Interviewer: How does a nanobody grip a surface that mixes greasy side chains, polar groups and exposed backbone? That is the problem posed by this site on a dinitrogenase iron-molybdenum cofactor biosynthesis domain-containing protein from Ancylomarina.

The target sequence is: MIAAIPVMSDTNEAQLSSKFARSPYFVLVDKSKKVYRFVKNPFANDEKGVGPKILTLLCQDNGVDAFIAFELGLKLQQLAKAKGLQFIILNENKKQLSDILKLMGID

The starting nanobody, numbered sequentially rather than by an antibody scheme, is: QVQLQESGGGLVQAGGSLRLSCAASGSILDIGAMGWYRQAPGKQRELVAVIDGDFELYADSVKGRFTISRDNAKNTVYLQMDSLRPEDTAVYYCNAQDYGEDFKFYWGQGTQVTVSS

Here is the predicted structure of the unmutated complex.
Amino acid sequence: MIAAIPVMSDTNEAQLSSKFARSPYFVLVDKSKKVYRFVKNPFANDEKGVGPKILTLLCQDNGVDAFIAFELGLKLQQLAKAKGLQFIILNENKKQLSDILKLMGID
Amino acid sequence: QVQLQESGGGLVQAGGSLRLSCAASGSILDIGAMGWYRQAPGKQRELVAVIDGDFELYADSVKGRFTISRDNAKNTVYLQMDSLRPEDTAVYYCNAQDYGEDFKFYWGQGTQVTVSS
Repeated sequence: MIAAIPVMSDTNEAQLSSKFARSPYFVLVDKSKKVYRFVKNPFANDEKGVGPKILTLLCQDNGVDAFIAFELGLKLQQLAKAKGLQFIILNENKKQLSDILKLMGID
Repeated sequence: QVQLQESGGGLVQAGGSLRLSCAASGSILDIGAMGWYRQAPGKQRELVAVIDGDFELYADSVKGRFTISRDNAKNTVYLQMDSLRPEDTAVYYCNAQDYGEDFKFYWGQGTQVTVSS
């Protein structure tokens, strides 16, 4: 199972992005193997159609099957549900990437 | 509309155990993630645990002591709390994310957990 987390930079101290589809980076976390890697979002500045492009990048190209974020826009929620993706919206806004990794059991 | 009803809170001595339950009822379309948050006096509400399918998240402060589980047929989430400490004293709130038409968050009324030394 691979989860995608939207982050503002490609470091372990990264803040989570408040914009999922337009996040500069994503962290792809394999919870079972307890590893993660960063992926740059080439569509962050596209004018239109970012949601479907992000779904292709994360799910089809990188095997992501879950999203974890503080916020997920309604349109992207609808698209994710239609494709059978899980998404978990955390009702906390002060955590950084390292904190989310700890929630997943990754130190 | 979805209603969440917590039960199982109470007073327990340190080192003891409690099991919280939260049943979702009402016009349930598609309940996704469910979980538990807690709020101690004078503190901000904090995440305790969340479950969605096989995916479980735990706050570092409860890892190894608390176990979240879910009965999807009953739309009920449980929190098994072992090795309880005085700092676990809080009101525990059930949360559910409805993936229905409006993708709403629902909250229970809360259940008090008090851990004495």

Designer: Every structure and binding effect here is computed, not measured. Each variant is made from, and compared with, the best design so far.

Interviewer: What's the verdict on the nanobody replacement Phe103→Thr?

Designer: Unfavorable: weaker predicted binding. In CDR3, Phe103 lies against the target's helical Leu74, Gln77, Gln78 and Lys81, and Phe87 on a strand. Threonine leaves no reliable pose, perhaps because it cannot cover that patch.

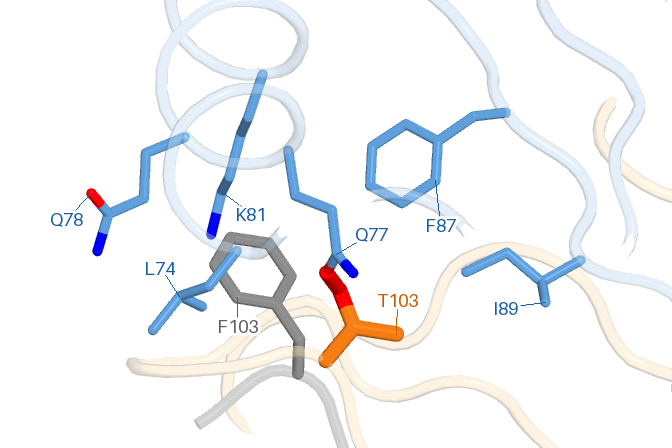
Phe103→Thr near target Leu74, Gln77 and Phe87, with the old side chain gray, the new one orange and target residues blue. Each close-up shows one of several predicted models, with close polar atoms joined by dashes; the description keeps to bonds found in a majority of the models.

Interviewer: Is Phe55→Ala/Phe103→Trp an improvement?

Designer: No, a predicted step backward. Phe55, in CDR2, contacts the target's Met1, Ala3, Lys31, Ile88 and Met104. One ring disappears while the other grows, and the placement becomes uncertain. Either could be responsible.

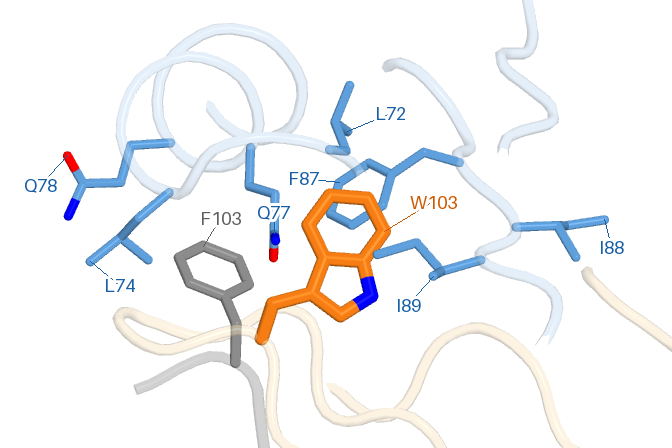
Phe103→Trp, laid onto the earlier design's pose, near target Leu74, Gln77 and Phe87.

Interviewer: What is the impact of Leu57→Ile?

Designer: Predicted binding strength decreases. This CDR2 leucine rests on the target's helical Leu103 and Met104, whereas isoleucine gives no dependable pose. Both are greasy, so branching next to the backbone may be the difficulty.

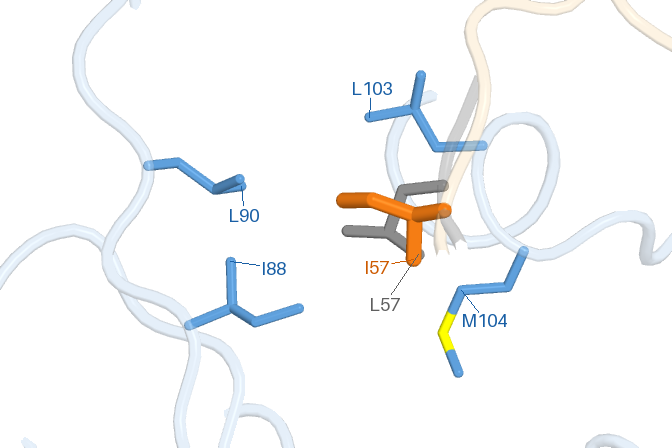
Leu57→Ile near target Ile88, Leu103 and Met104.

Interviewer: And the verdict on Phe103→Leu?

Designer: Unfavorable, with weaker binding expected and the docking unresolved. Hydrophobicity alone apparently cannot replace the flat ring between the target's helix and Phe87.

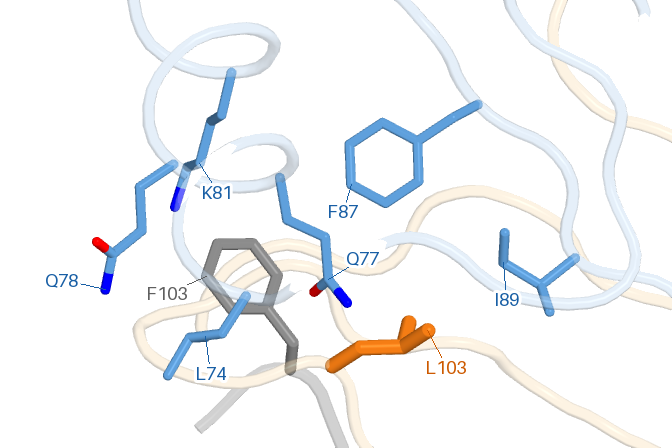
Phe103→Leu near target Leu74, Gln77 and Phe87.

Interviewer: Does Ala33→Gly improve things?

Designer: No, it is predicted to be worse. This CDR1 alanine only grazes the target's Ile88, so contacts hardly explain why the pose turns uncertain. Glycine may loosen the loop.

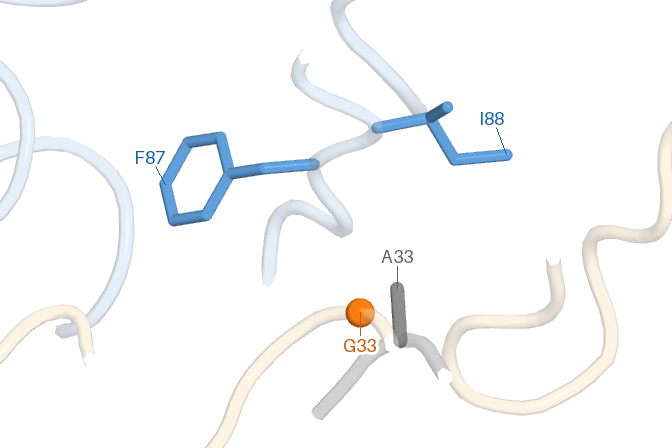
Ala33→Gly near target Phe87 and Ile88.

Interviewer: How does Phe103→Ile/Phe105→Glu affect binding?

Designer: Computed binding strength decreases, with no trustworthy pose. CDR3 loses both the ring beside the target's helix and the one against its Ile89, and gains a charge. Those effects cannot be separated.

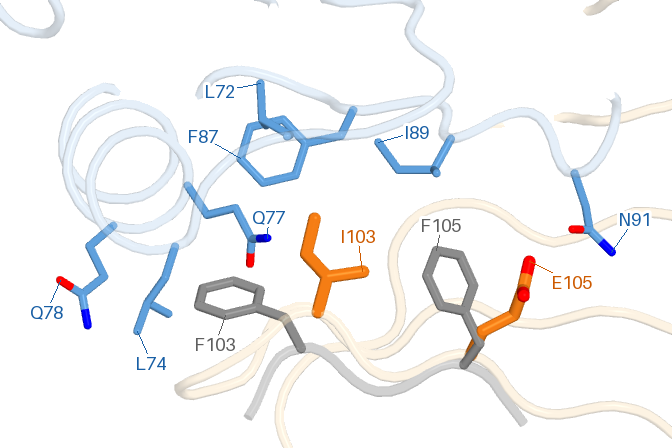
Phe103→Ile/Phe105→Glu near target Leu74, Phe87, Ile89 and Asn91.

Interviewer: What's the call on Ala59→Phe?

Designer: Unfavorable: weaker modelled binding. Ala59, in CDR2, just brushes the target's Leu103. A ring may crowd that spot, though the resulting placement is too doubtful to tell.

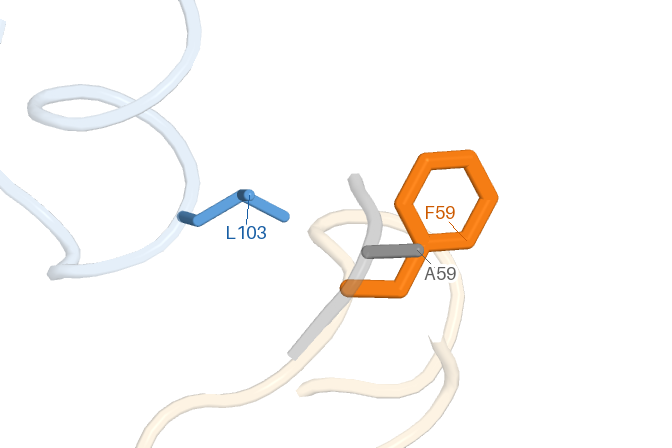
Ala59→Phe near target Leu103.

Interviewer: Is Leu57→Glu/Tyr99→Leu a step forward?

Designer: No, a predicted step backward, without a settled pose. Glutamate puts charge where leucine meets the target's Leu103 and Met104. Meanwhile CDR3 loses Tyr99, which lies against target Phe87 and hydrogen-bonds to its backbone. Either could hurt.

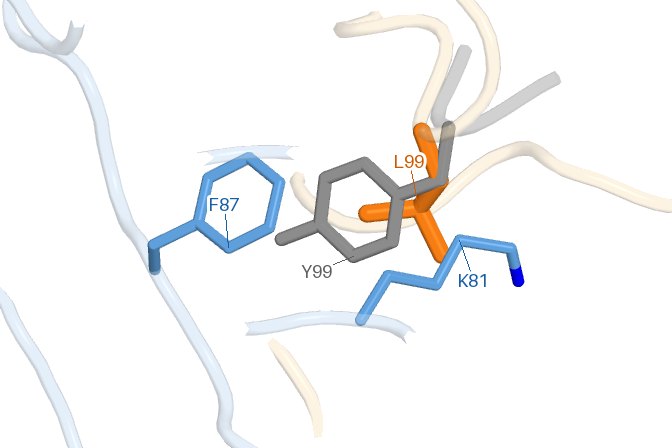
Tyr99→Leu, laid onto the earlier design's pose, near target Lys81 and Phe87.

Interviewer: What does Asp30→Gln do?

Designer: Predicted binding strength is essentially unaffected. In CDR1, a salt bridge to the target's Lys81 becomes a hydrogen bond, and nanobody Ala33 settles against target Ile88. A neutral polar partner seems sufficient, but the starting design stays.

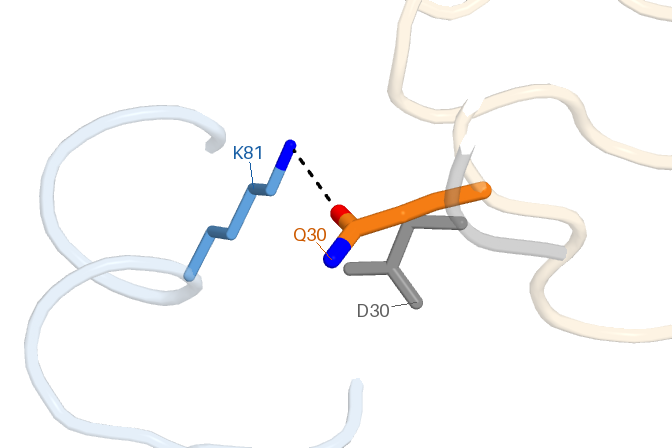
Asp30→Gln near target Lys81.

Interviewer: What's the verdict on Glu101→Tyr/Phe105→Gln?

Designer: Favorable: much stronger predicted binding, making this the best design so far. In CDR3, Gln105 trades the ring's contact with target Ile89 for a hydrogen bond to Asn91, a loop residue whose amide suits polar partners. Framework Tyr37 gains a bond to Asn91 too, and nanobody Ala33 meets target Ile88. Neither residue at 101 holds a steady contact, but removing a charge could matter, so the credit stays with the pair.

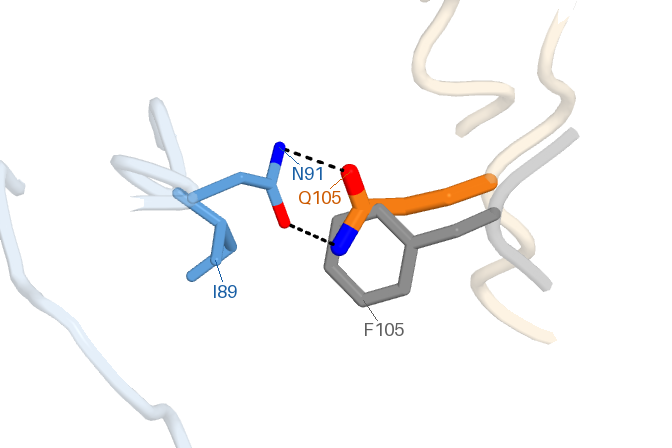
Phe105→Gln near target Ile89 and Asn91.

Interviewer: Does Phe55→Leu improve on that?

Designer: Yes, a predicted improvement, and it carries forward. Leucine keeps the target's Met1, Lys31 and Ile88 while giving up Ala3, Ala66 and Met104, and nanobody Val50 now reaches Ile88. The smaller hydrophobic group may let CDR2 sit more comfortably against the strand.

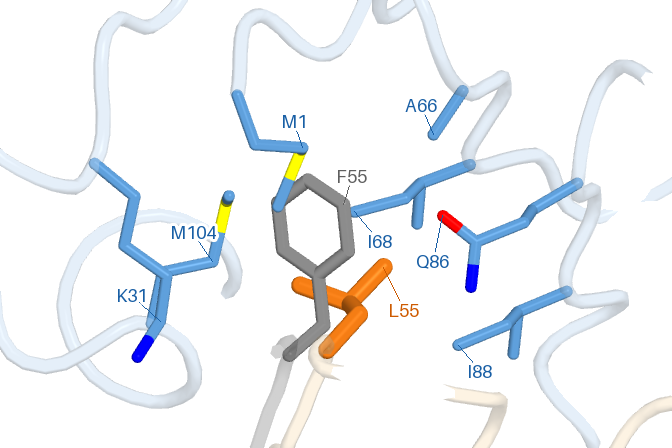
Phe55→Leu near target Met1, Lys31, Ile88 and Met104.

Interviewer: What is the impact of Phe103→Thr on this design?

Designer: Binding strength is expected to decrease. Phe103 here contacts the target's Gln77, Phe87 and Ile89. Threonine keeps Gln77 and Ile89, even hydrogen-bonding to Gln77, but loses Phe87. Nanobody Asp52 also shifts its bonding from target Gln86 to Phe87's backbone. The new bonds apparently don't repay the ring's loss.

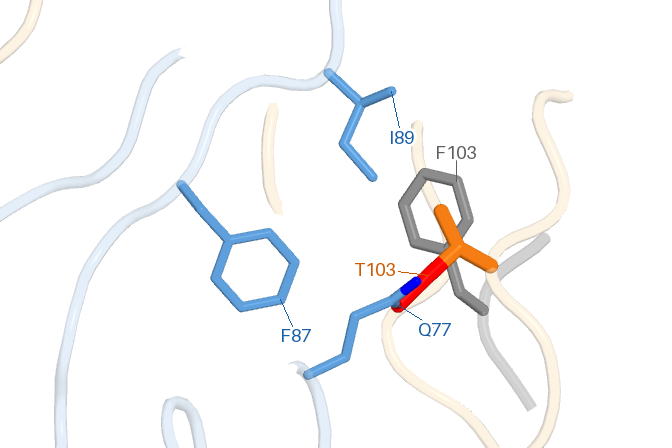
Phe103→Thr near target Gln77, Phe87 and Ile89.

Interviewer: And the verdict on Leu55→Arg?

Designer: Unfavorable: far weaker predicted binding, and no credible pose. Leucine nestles among the target's Met1, Lys31 and Ile88. Arginine would bring a long, positive side chain into greasy surroundings beside a lysine, a likely mismatch.

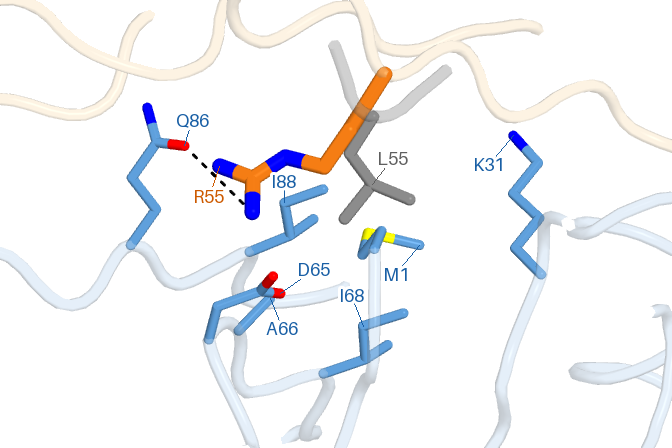
Leu55→Arg near target Met1, Lys31, Asp65 and Ile88.

Interviewer: Is Leu57→Met an improvement?

Designer: No, roughly equal in the prediction, so leucine stays. Methionine keeps the target's Ile88, Leu103 and Met104 and adds Leu90. Nanobody Leu47 moves from target Leu103 to Leu90, while Val50 loses target Ile88 and Asp52 its bond to target Gln86. A flexible hydrophobic chain seems to fit, with gains and losses cancelling.

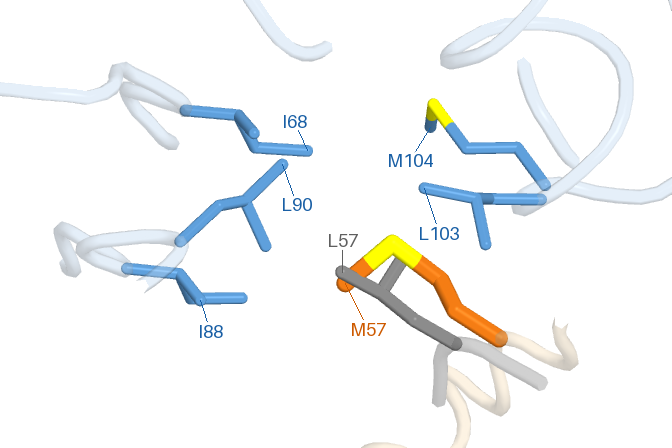
Leu57→Met near target Ile88, Leu90, Leu103 and Met104.

Interviewer: How does Phe103→Trp alone affect binding?

Designer: Modelled binding strength decreases. Tryptophan retains the target's Gln77 and Ile89 but loses Phe87. With smaller and larger residues both faring worse, phenylalanine's particular shape seems to matter.

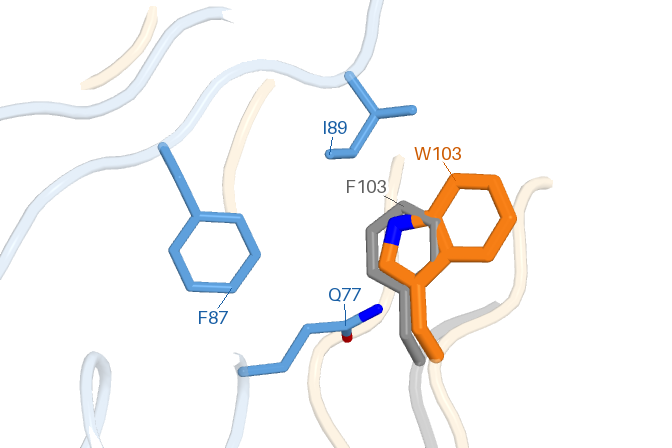
Phe103→Trp near target Gln77, Phe87 and Ile89.

Interviewer: What's the verdict on Gly53→Pro/Tyr101→Trp?

Designer: Unfavorable: weaker computed binding. In CDR2, proline loses glycine's faint touch on target Gln86. Trp101 bonds through its backbone to target Gln78, which tyrosine only skims. Nanobody Asp54 gains a bond to Gln86, but Asp52 loses its own, and Leu47 leaves target Leu103. Proline may constrain the turn, though neither replacement is isolated.

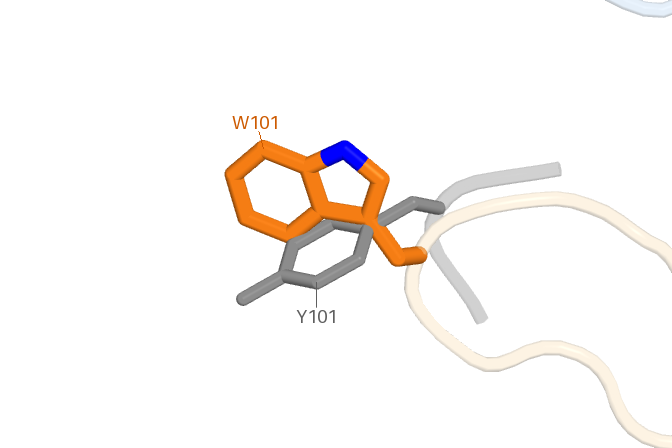
Tyr101→Trp, with no target residue close enough to be drawn.

Interviewer: Does Tyr58→Lys improve on the best design so far?

Designer: Yes, a predicted improvement, and it is kept. Both residues make the same backbone-to-backbone hydrogen bond from CDR2 to the target's Leu103, so the benefit looks indirect. Nanobody Asp54 now touches target Met1 and bonds through its backbone to Gln86. Asp52 exchanges its Gln86 bond and Ile88 contact for a bond to target Phe87's backbone, and Tyr37 loses its bond to target Asn91's backbone. These shifts don't clearly explain the gain.

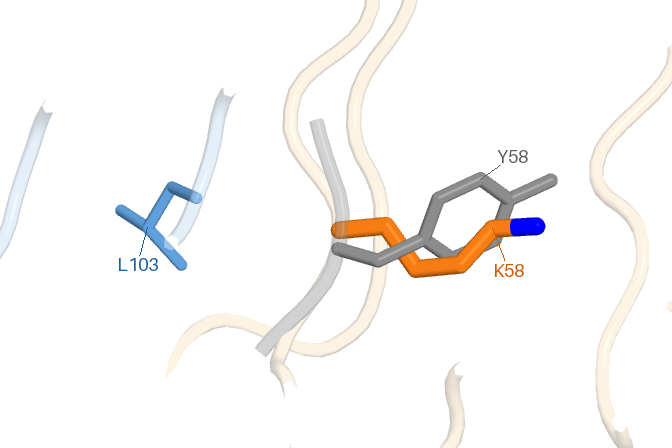
Tyr58→Lys near target Leu103.

Interviewer: Which design is best overall?

Designer: The one carrying Phe55→Leu/Tyr58→Lys/Glu101→Tyr/Phe105→Gln. It is predicted to bind far better than the start, with a confidently modelled interface.

Its sequence is: QVQLQESGGGLVQAGGSLRLSCAASGSILDIGAMGWYRQAPGKQRELVAVIDGDLELKADSVKGRFTISRDNAKNTVYLQMDSLRPEDTAVYYCNAQDYGYDFKQYWGQGTQVTVSS

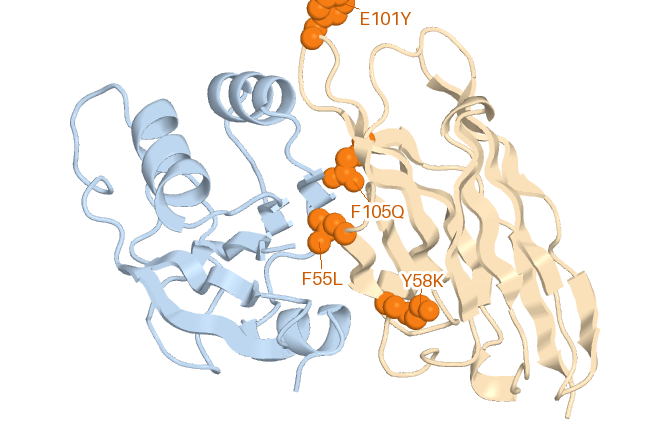
The whole final complex, with the target pale blue, the nanobody pale orange and side chains that differ from the start as orange spheres.

Interviewer: What does this target want from a binder?

Designer: The predictions favor hydrophobic cover around the target's Ile88, supplied by nanobody Ala33, Val50, Leu55 and Leu57, with Leu47 and Leu57 against target Leu103. Leucine does best at 55, and leucine or methionine suits 57. At nanobody position 103, phenylalanine beats every alternative tried.

Hydrogen bonds line that core. Nanobody Asp52, Tyr99 and Gln97 engage the target's backbone at Phe87 and Ile89, Asp54 engages Gln86, and Lys58, preferred over tyrosine, pairs with Leu103's backbone. Target Asn91 takes polar partners in Tyr37 and Gln105, the latter favored together with Tyr101, while target Lys81 accepts aspartate or glutamine at 30.

In the nanobody, the predictions argue against arginine at 55, isoleucine at 57, glycine at 33, phenylalanine at 59, and shrinking or enlarging the ring at 103.